Mutating a minibinder against a hemerythrin domain-containing protein

The target, a hemerythrin domain-containing protein from Candidatus Manganitrophaceae (possibly one domain of it), had this sequence: MNPPLQSGDCFPRAPFRTMRTGFRNERRDLMKATELLIEDHKTVKDLIQELKSAKDKGDLLVRLENEIQLHTQSEEQIFYPAMREYDNELVEHSIEEHQQVDQILTDLVGLTGKDKNFKKKLSELEKALDDHIEEEEGTLFPEAEENLGDQLDRLGEQIENLKKDLSAGGRMAA

The starting minibinder had 81 residues: QSVEILRYEADPPKKNGSREALVEYRLADGEVRTATVWYKVKRDEDGRVVELRMRPRLDGGQPMGLYEKAAFQAALKEALQ

This is the structural model for those sequences.
Amino acid sequence: MNPPLQSGDCFPRAPFRTMRTGFRNERRDLMKATELLIEDHKTVKDLIQELKSAKDKGDLLVRLENEIQLHTQSEEQIFYPAMREYDNELVEHSIEEHQQVDQILTDLVGLTGKDKNFKKKLSELEKALDDHIEEEEGTLFPEAEENLGDQLDRLGEQIENLKKDLSAGGRMAA
Amino acid sequence: QSVEILRYEADPPKKNGSREALVEYRLADGEVRTATVWYKVKRDEDGRVVELRMRPRLDGGQPMGLYEKAAFQAALKEALQ
């Protein structure tokens, strides 16, 4: 394995390493699409862990939904179209998994007052997301690294711009 | 959060049974909105909807907010009975 390039987290910069405070605010064009999407996966996983022990689930569910929607829209509008010519079957499967995740999240809202049922449905969500993430990071993203090359930088910029536009609209609120 | 379905116009089903529909609905504060929704229903032998899977989107492809989406699903499921 050498999935993502050494970067368990933040992506170093080219042509040489550049240090930056609050890196996400300094140089957007240094993060390629696959690194941004992996960062999204970490954020979503962390929010799910917070939900497991939270007493007030409502705000966390809204945050989780917003992060998942920003992530899945980035994939469906920007990243997946670029990958269709290389692995259309896996792209279509991934979109079906997004539909499953959306439904589970919607179901969770009705269960916030029913702790046992909520925990069970949250486990279903975690499993669905873990399987989806493992498939992307294990197969689709390596295929993207191999086939898209420098295009990943441009797609990363497009993803950042899309997330900015979606967040600025305020329509992601509950 | 509450939602009332005012009307909907569904396209014919695709091979896999899914449909797209244009749905007009009203929020608790009286605001009327329109969403495009992909959905798939499962019915029992009496024709009652026992399962609804759906993914709505607002104008411009914007996602529906989580609590609005949950209320929308409950209302759409009832309207499809």

The site lay mainly on target helices, where acidic Glu65, Glu76 and Asp102 mixed with glutamines and nonpolar residues such as Val109. The binder met it with its third and fourth strands, a loop and its helix. All structures and outcomes here came from comparing computer predictions of the interface, and none was measured.

The first design, Arg55→Gln, Asp59→Glu and Gln73→Met, was predicted to be deleterious. Binder Arg55, on the fourth strand, had formed salt bridges with target Glu76 and Asp102, which neutral glutamine cannot do. Methionine was also a poor substitute for binder Gln73, which had hydrogen-bonded to target Gln103. No reliable pose emerged.

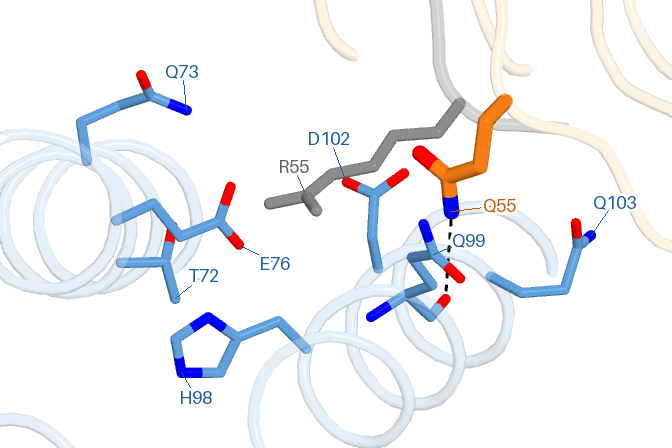
Arg55→Gln near target Glu76 and Asp102, with the old side chain gray, the new one orange and target residues blue. These views use one predicted model apiece and draw its polar contacts as dashes; the text counts only contacts that most of the models share.

With Pro63→Glu and Lys69→Glu, again made on the starting sequence, computed binding went down sharply. The binder's loop residue Pro63 had rested against target Gln69 and Met172, while its helix residue Lys69 had paired with target Glu65. The new placement was uncertain, but reversing that charge plausibly turned attraction into repulsion.

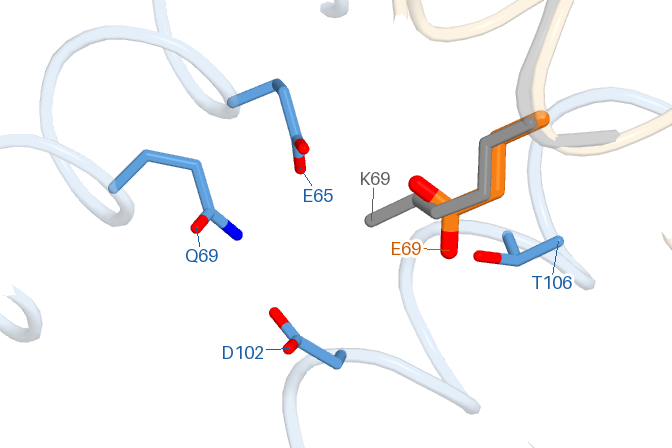
Lys69→Glu, overlaid on the earlier pose, near target Glu65 and Asp102.

Leu27→Asn, Pro63→Phe and Gln73→Asn together were predicted to be beneficial. The new ring lay against target Gln69, Leu70, Gln73 and Leu166. Binder position 27 made no steady contact, Asn73 gave up the hydrogen bond to target Gln103, and Lys69 left target Thr106. The ring's broader packing seemed the likeliest cause, though it was not isolated. All three mutations were carried forward.

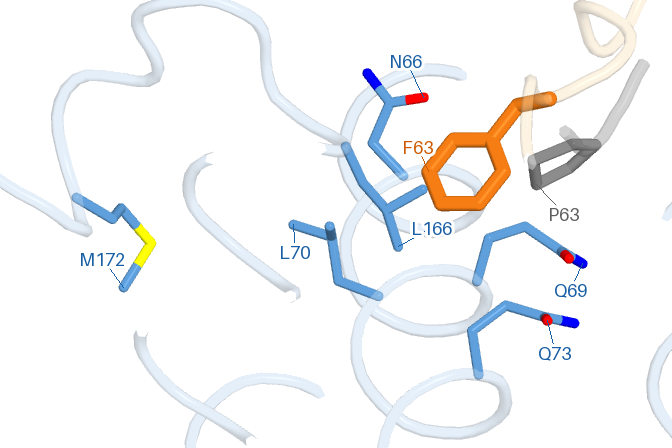
Pro63→Phe among target Gln69, Leu70, Gln73 and Leu166.

Against this new best design so far, Pro56→Tyr with Phe63→Glu was predicted to be strongly deleterious. Binder Pro56 had only grazed target Asp102, whereas the second mutation traded a packed ring for a charge beside target leucines. That mismatch was a possible cause, although the complex could not be modelled reliably.

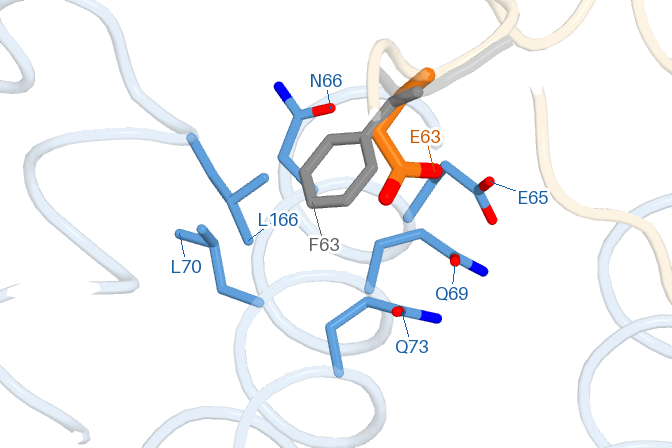
Phe63→Glu, overlaid on the earlier pose, near target Leu70 and Leu166.

Met54→Arg with Lys69→Arg sent computed binding far down, leaving the pose unresolved. Binder Met54 had hydrogen-bonded to target Gln103 through backbone, and Lys69 had bridged target Glu65 and Asp102. Arginine could in principle preserve both interactions, so the contacts did not explain the loss.

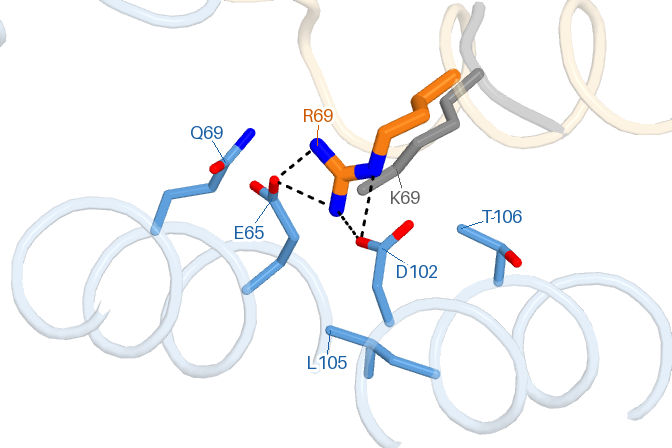
Lys69→Arg beside target Glu65 and Asp102.

The combination of Trp38→Arg, Arg55→Lys and Leu66→Tyr was predicted to be highly deleterious. Binder Trp38, on the third strand, had touched target Gln99, and Leu66, on the helix, had fitted against target Leu61, Glu65 and Val109. Arg55 had engaged both target Thr72 and Glu76, which is perhaps harder for lysine's single amine. Without a dependable pose, the cause stayed open.

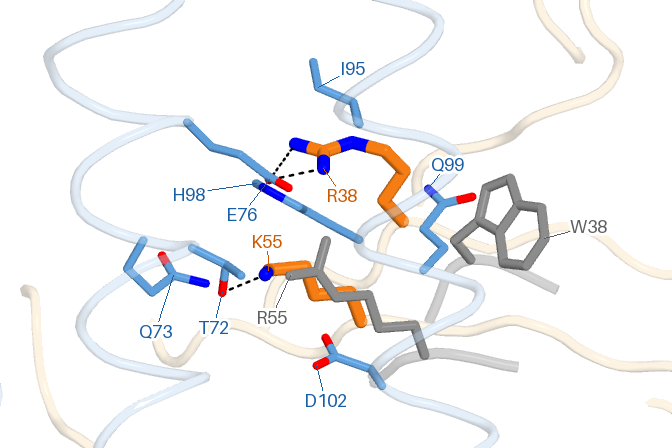
Arg55→Lys and Trp38→Arg near target Thr72, Glu76 and Gln99.

With Ser18→Ala in a loop and Leu76→Phe in the helix, computed binding went up greatly. Neither position contacted the target steadily, before or after. Elsewhere, binder Lys40 gained a salt bridge to target Glu96, Arg55 a hydrogen bond to target Gln99, and Lys69 packing against target Thr106. The effect was presumably indirect, perhaps through the binder's own fold. Both mutations were kept.

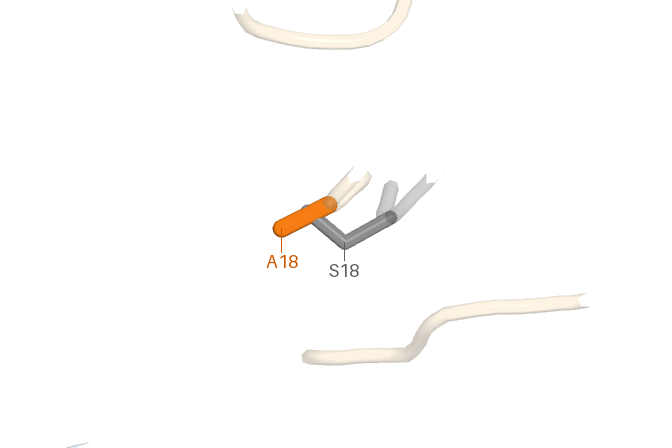
Ser18→Ala, with no target residue near enough to draw.

Met54→Thr, Phe63→Trp and Leu66→Lys were predicted to be strongly deleterious, and the binder found no convincing position. The bulkier tryptophan may have fitted poorly against target Gln69 and Leu166, while lysine brought a charge where leucine had met nonpolar target Leu61 and Val109.

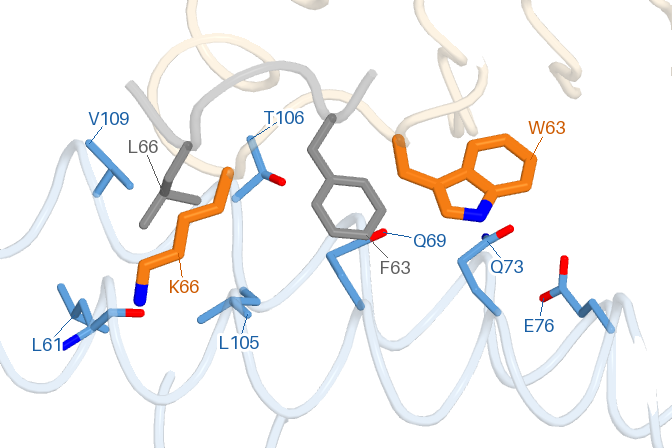
Phe63→Trp and Leu66→Lys, overlaid on the earlier pose, near target Leu61, Gln69 and Val109.

Arg55→Met with Lys69→Arg drove computed binding steeply down. Methionine kept a long side chain at binder position 55 but could not replace the salt bridge to target Glu76 or the hydrogen bonds to target Thr72 and Gln99. The pose was uncertain, and Lys69→Arg, present in an earlier loss, may have contributed.

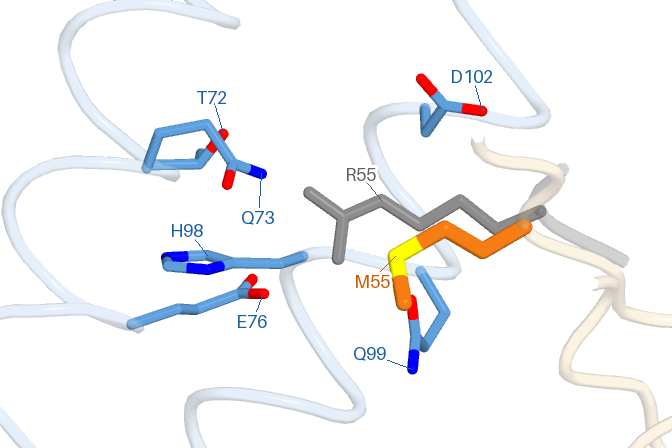
Arg55→Met, overlaid on the earlier pose, near target Thr72, Glu76 and Gln99.

Gln1→Met with Tyr67→Arg was predicted to be beneficial. Binder position 1 had no steady contact in either form. On the helix, Tyr67 had leaned on target Val109, whereas Arg67 formed a salt bridge with target Glu65, and the binder adopted a different pose. Matching that acid probably helped, although the rearrangement complicated the comparison. This became the best design so far.

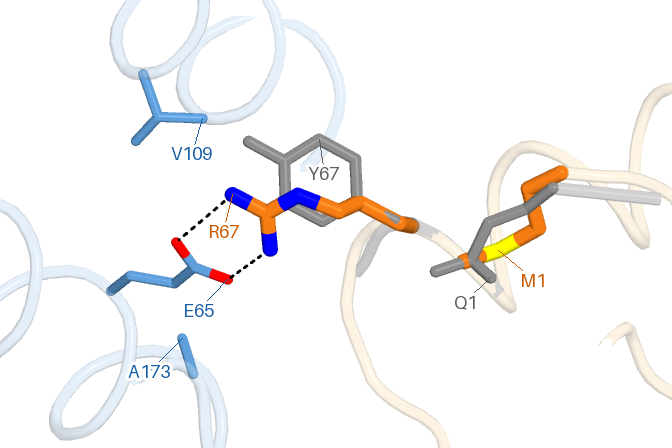
Tyr67→Arg and Gln1→Met, with the old binder superimposed and target Glu65 and Val109 drawn.

After Arg55→Gln and Asp59→Val, computed binding went far down. In the newly adopted pose, binder Arg55 had bridged target Glu76 and Asp102 and hydrogen-bonded to target Gln99, while Asp59 had merely brushed target Gln77. Losing the positive charge was the likelier cause, though no trustworthy structure confirmed it.

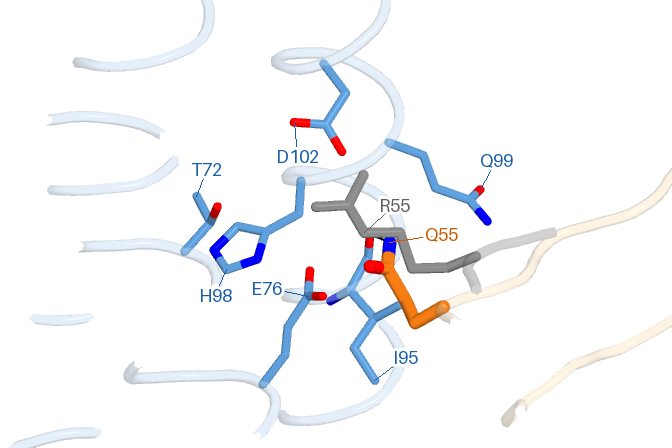
Arg55→Gln near target Glu76, Gln99 and Asp102.

Leu66→Arg with Lys69→Met was predicted to be highly deleterious. Binder Leu66 had nestled among target Glu65, Gln69, Asp102, Leu105 and Thr106. Arginine bridged both acids but lost the last two residues. Met69 gave up lysine's bonds to target Gln69 and Asp102, and the pose shifted. The new salt bridges apparently did not repay these losses.

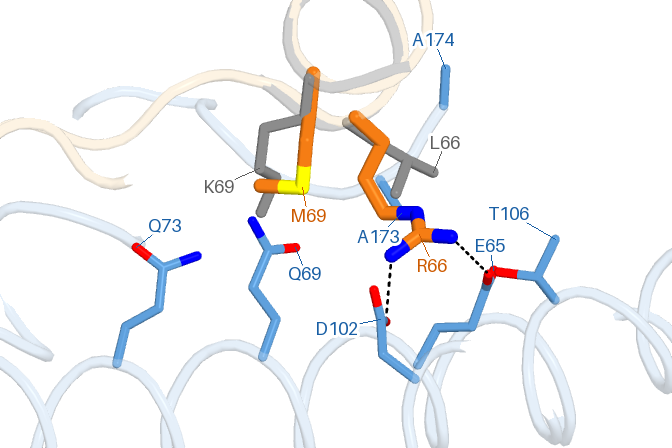
Leu66→Arg and Lys69→Met, with the old binder superimposed, near target Glu65, Gln69 and Asp102.

Lys14→Phe and Leu66→Val brought computed binding sharply down. In a binder loop, Phe14 traded a salt bridge with target Glu92 for packing on that residue and target Ile95. As the pose shifted, the shorter Val66 only skimmed target Ala173 and Ala174, suggesting that nonpolar character without leucine's reach was insufficient.

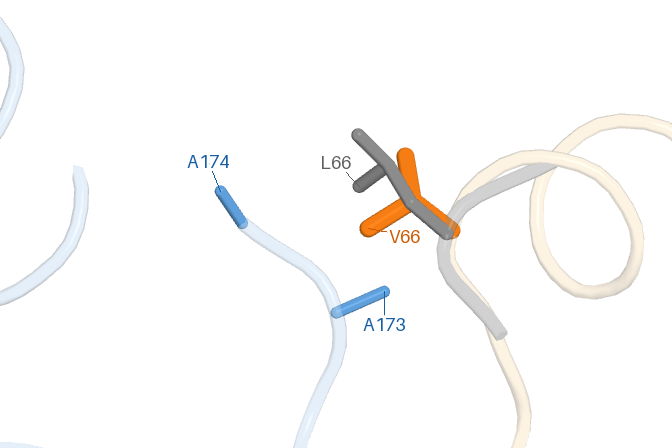
Leu66→Val, with the old binder superimposed, near target Ala173 and Ala174.

The loop mutations Gln62→Leu and Phe63→Pro were predicted to be strongly deleterious, with no settled pose. Binder Gln62 had made a backbone hydrogen bond to target Gln77, and Phe63 had covered target Gln69, Gln73, Leu166 and Met172. Restoring proline removed the aromatic surface and may have reshaped the loop.

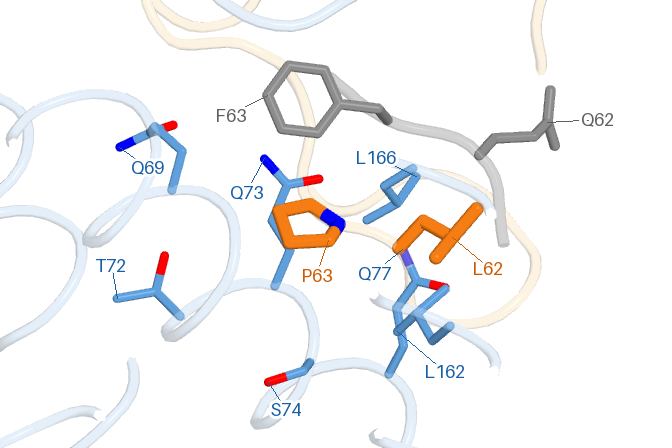
Phe63→Pro and Gln62→Leu, overlaid on the earlier pose, near target Gln73, Gln77 and Leu166.

With Phe63→Val and Leu66→His, computed binding again went far down. The binder could not be placed with confidence, but valine was probably too short to reach target Leu166, and polar histidine may have suited target Leu105 less well than leucine had.

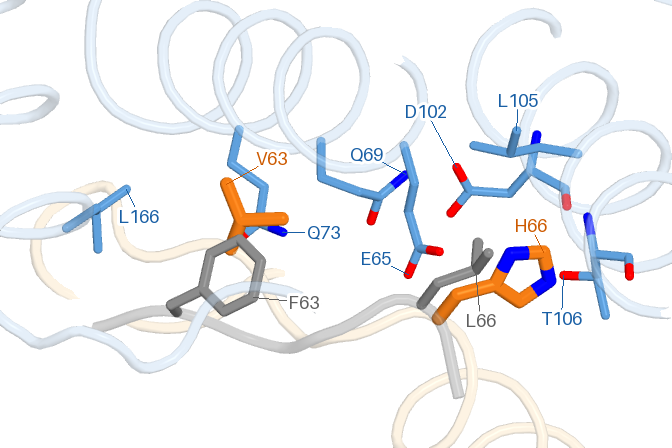
Leu66→His and Phe63→Val, overlaid on the earlier pose, near target Leu105 and Leu166.

Arg55→Ser with Phe63→Tyr was predicted to be highly deleterious. Serine hydrogen-bonded to target Glu76 and touched target Ile95, but the salt bridges were gone. Tyrosine retained target Gln69 and Leu166 while losing target Gln73 and Met172, and the pose shifted. These partial replacements were apparently not enough.

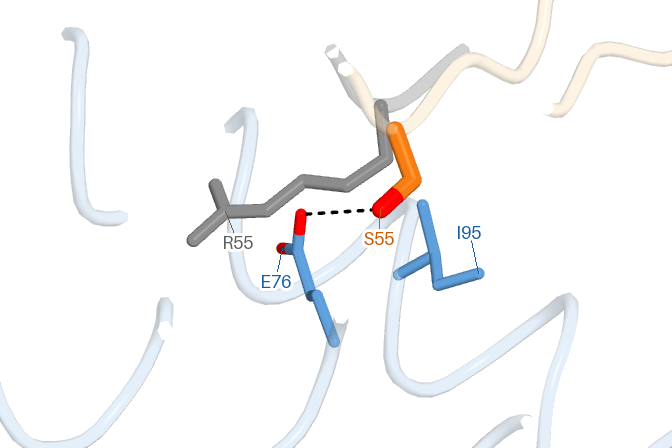
Arg55→Ser, with the old binder superimposed, beside target Glu76 and Ile95.

Trp38→Leu, Arg57→Ile and Arg67→Phe took computed binding steeply down and changed the pose. Binder Trp38 had hydrogen-bonded to target Glu92 and lain against target Glu96, whereas leucine scarcely reached target Gln99. Ile57 lost arginine's contact with target Glu76. Phe67 exchanged the salt bridge to target Glu65 for packing on target Val62 and Val109. Nonpolar side chains seemed poor partners for this acidic surface.

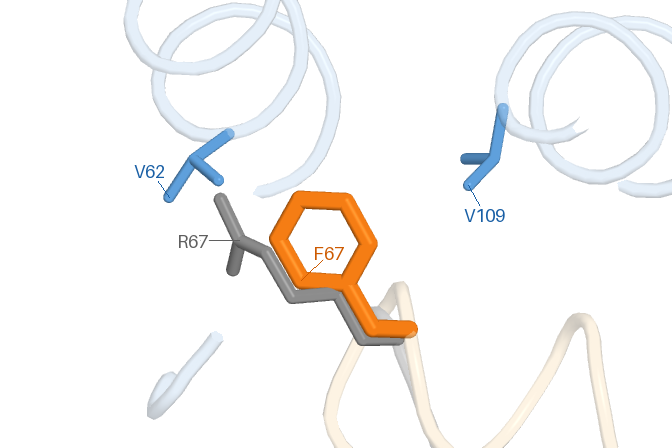
Arg67→Phe, with the old binder superimposed, near target Val62 and Val109.

Met64→Phe with Arg67→Glu was predicted to be strongly deleterious and gave no clear pose. The backbone hydrogen bond from binder Met64 to target Gln73 could in principle have survived, but glutamate at position 67 probably repelled arginine's former partner, target Glu65.

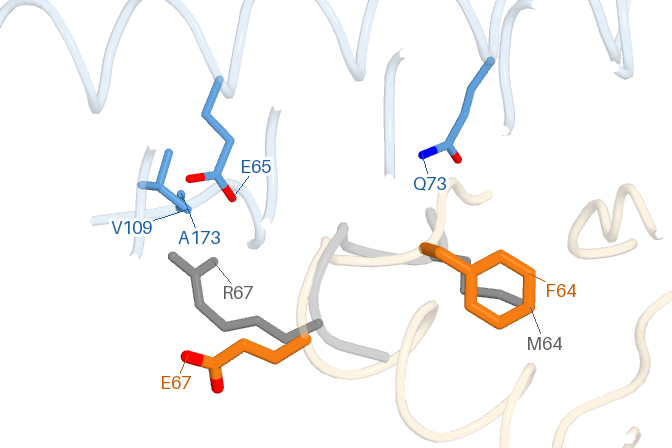
Met64→Phe and Arg67→Glu, overlaid on the earlier pose, near target Glu65 and Gln73.

The best design overall carried Gln1→Met, Ser18→Ala, Leu27→Asn, Pro63→Phe, Tyr67→Arg, Gln73→Asn and Leu76→Phe. Its interface was confidently modelled, and its computed binding was far above that of the start. Its sequence was: MSVEILRYEADPPKKNGAREALVEYRNADGEVRTATVWYKVKRDEDGRVVELRMRPRLDGGQFMGLREKAAFNAAFKEALQ

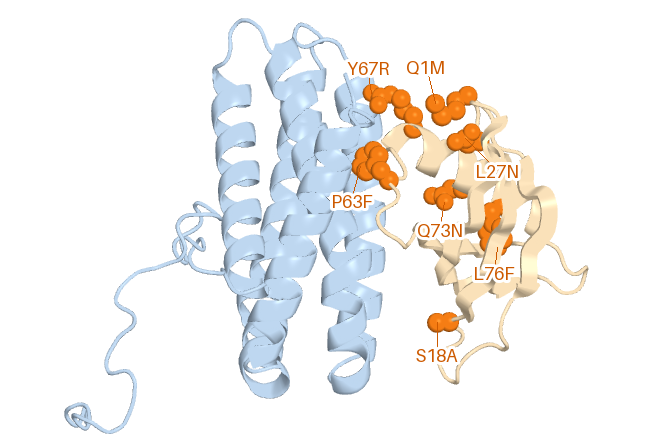
The final complex, with the target pale blue, the binder pale orange and the mutated side chains as orange spheres.

The predictions favored positive side chains facing the target's acids: binder Arg55 for target Glu76 and Asp102, Arg67 for target Glu65, and Lys69 for target Asp102. They also favored well-fitted packing, with binder Phe63 against target Leu166 and Met172, Leu66 against target Leu105 and Thr106, and Trp38 against target Glu92 and Glu96. Backbone hydrogen bonds tied the binder loop around position 63 to target Gln73 and Gln77, and the binder's Ala18 and Phe76 were favored as a pair despite lacking steady contact.

The predictions disfavored designs that removed or reversed those positive charges, interchanged arginine and lysine at 55 or 69, or replaced Trp38, Phe63 or Leu66, even with similar residues. Because every design changed several positions at once, each single-residue preference remained an inference.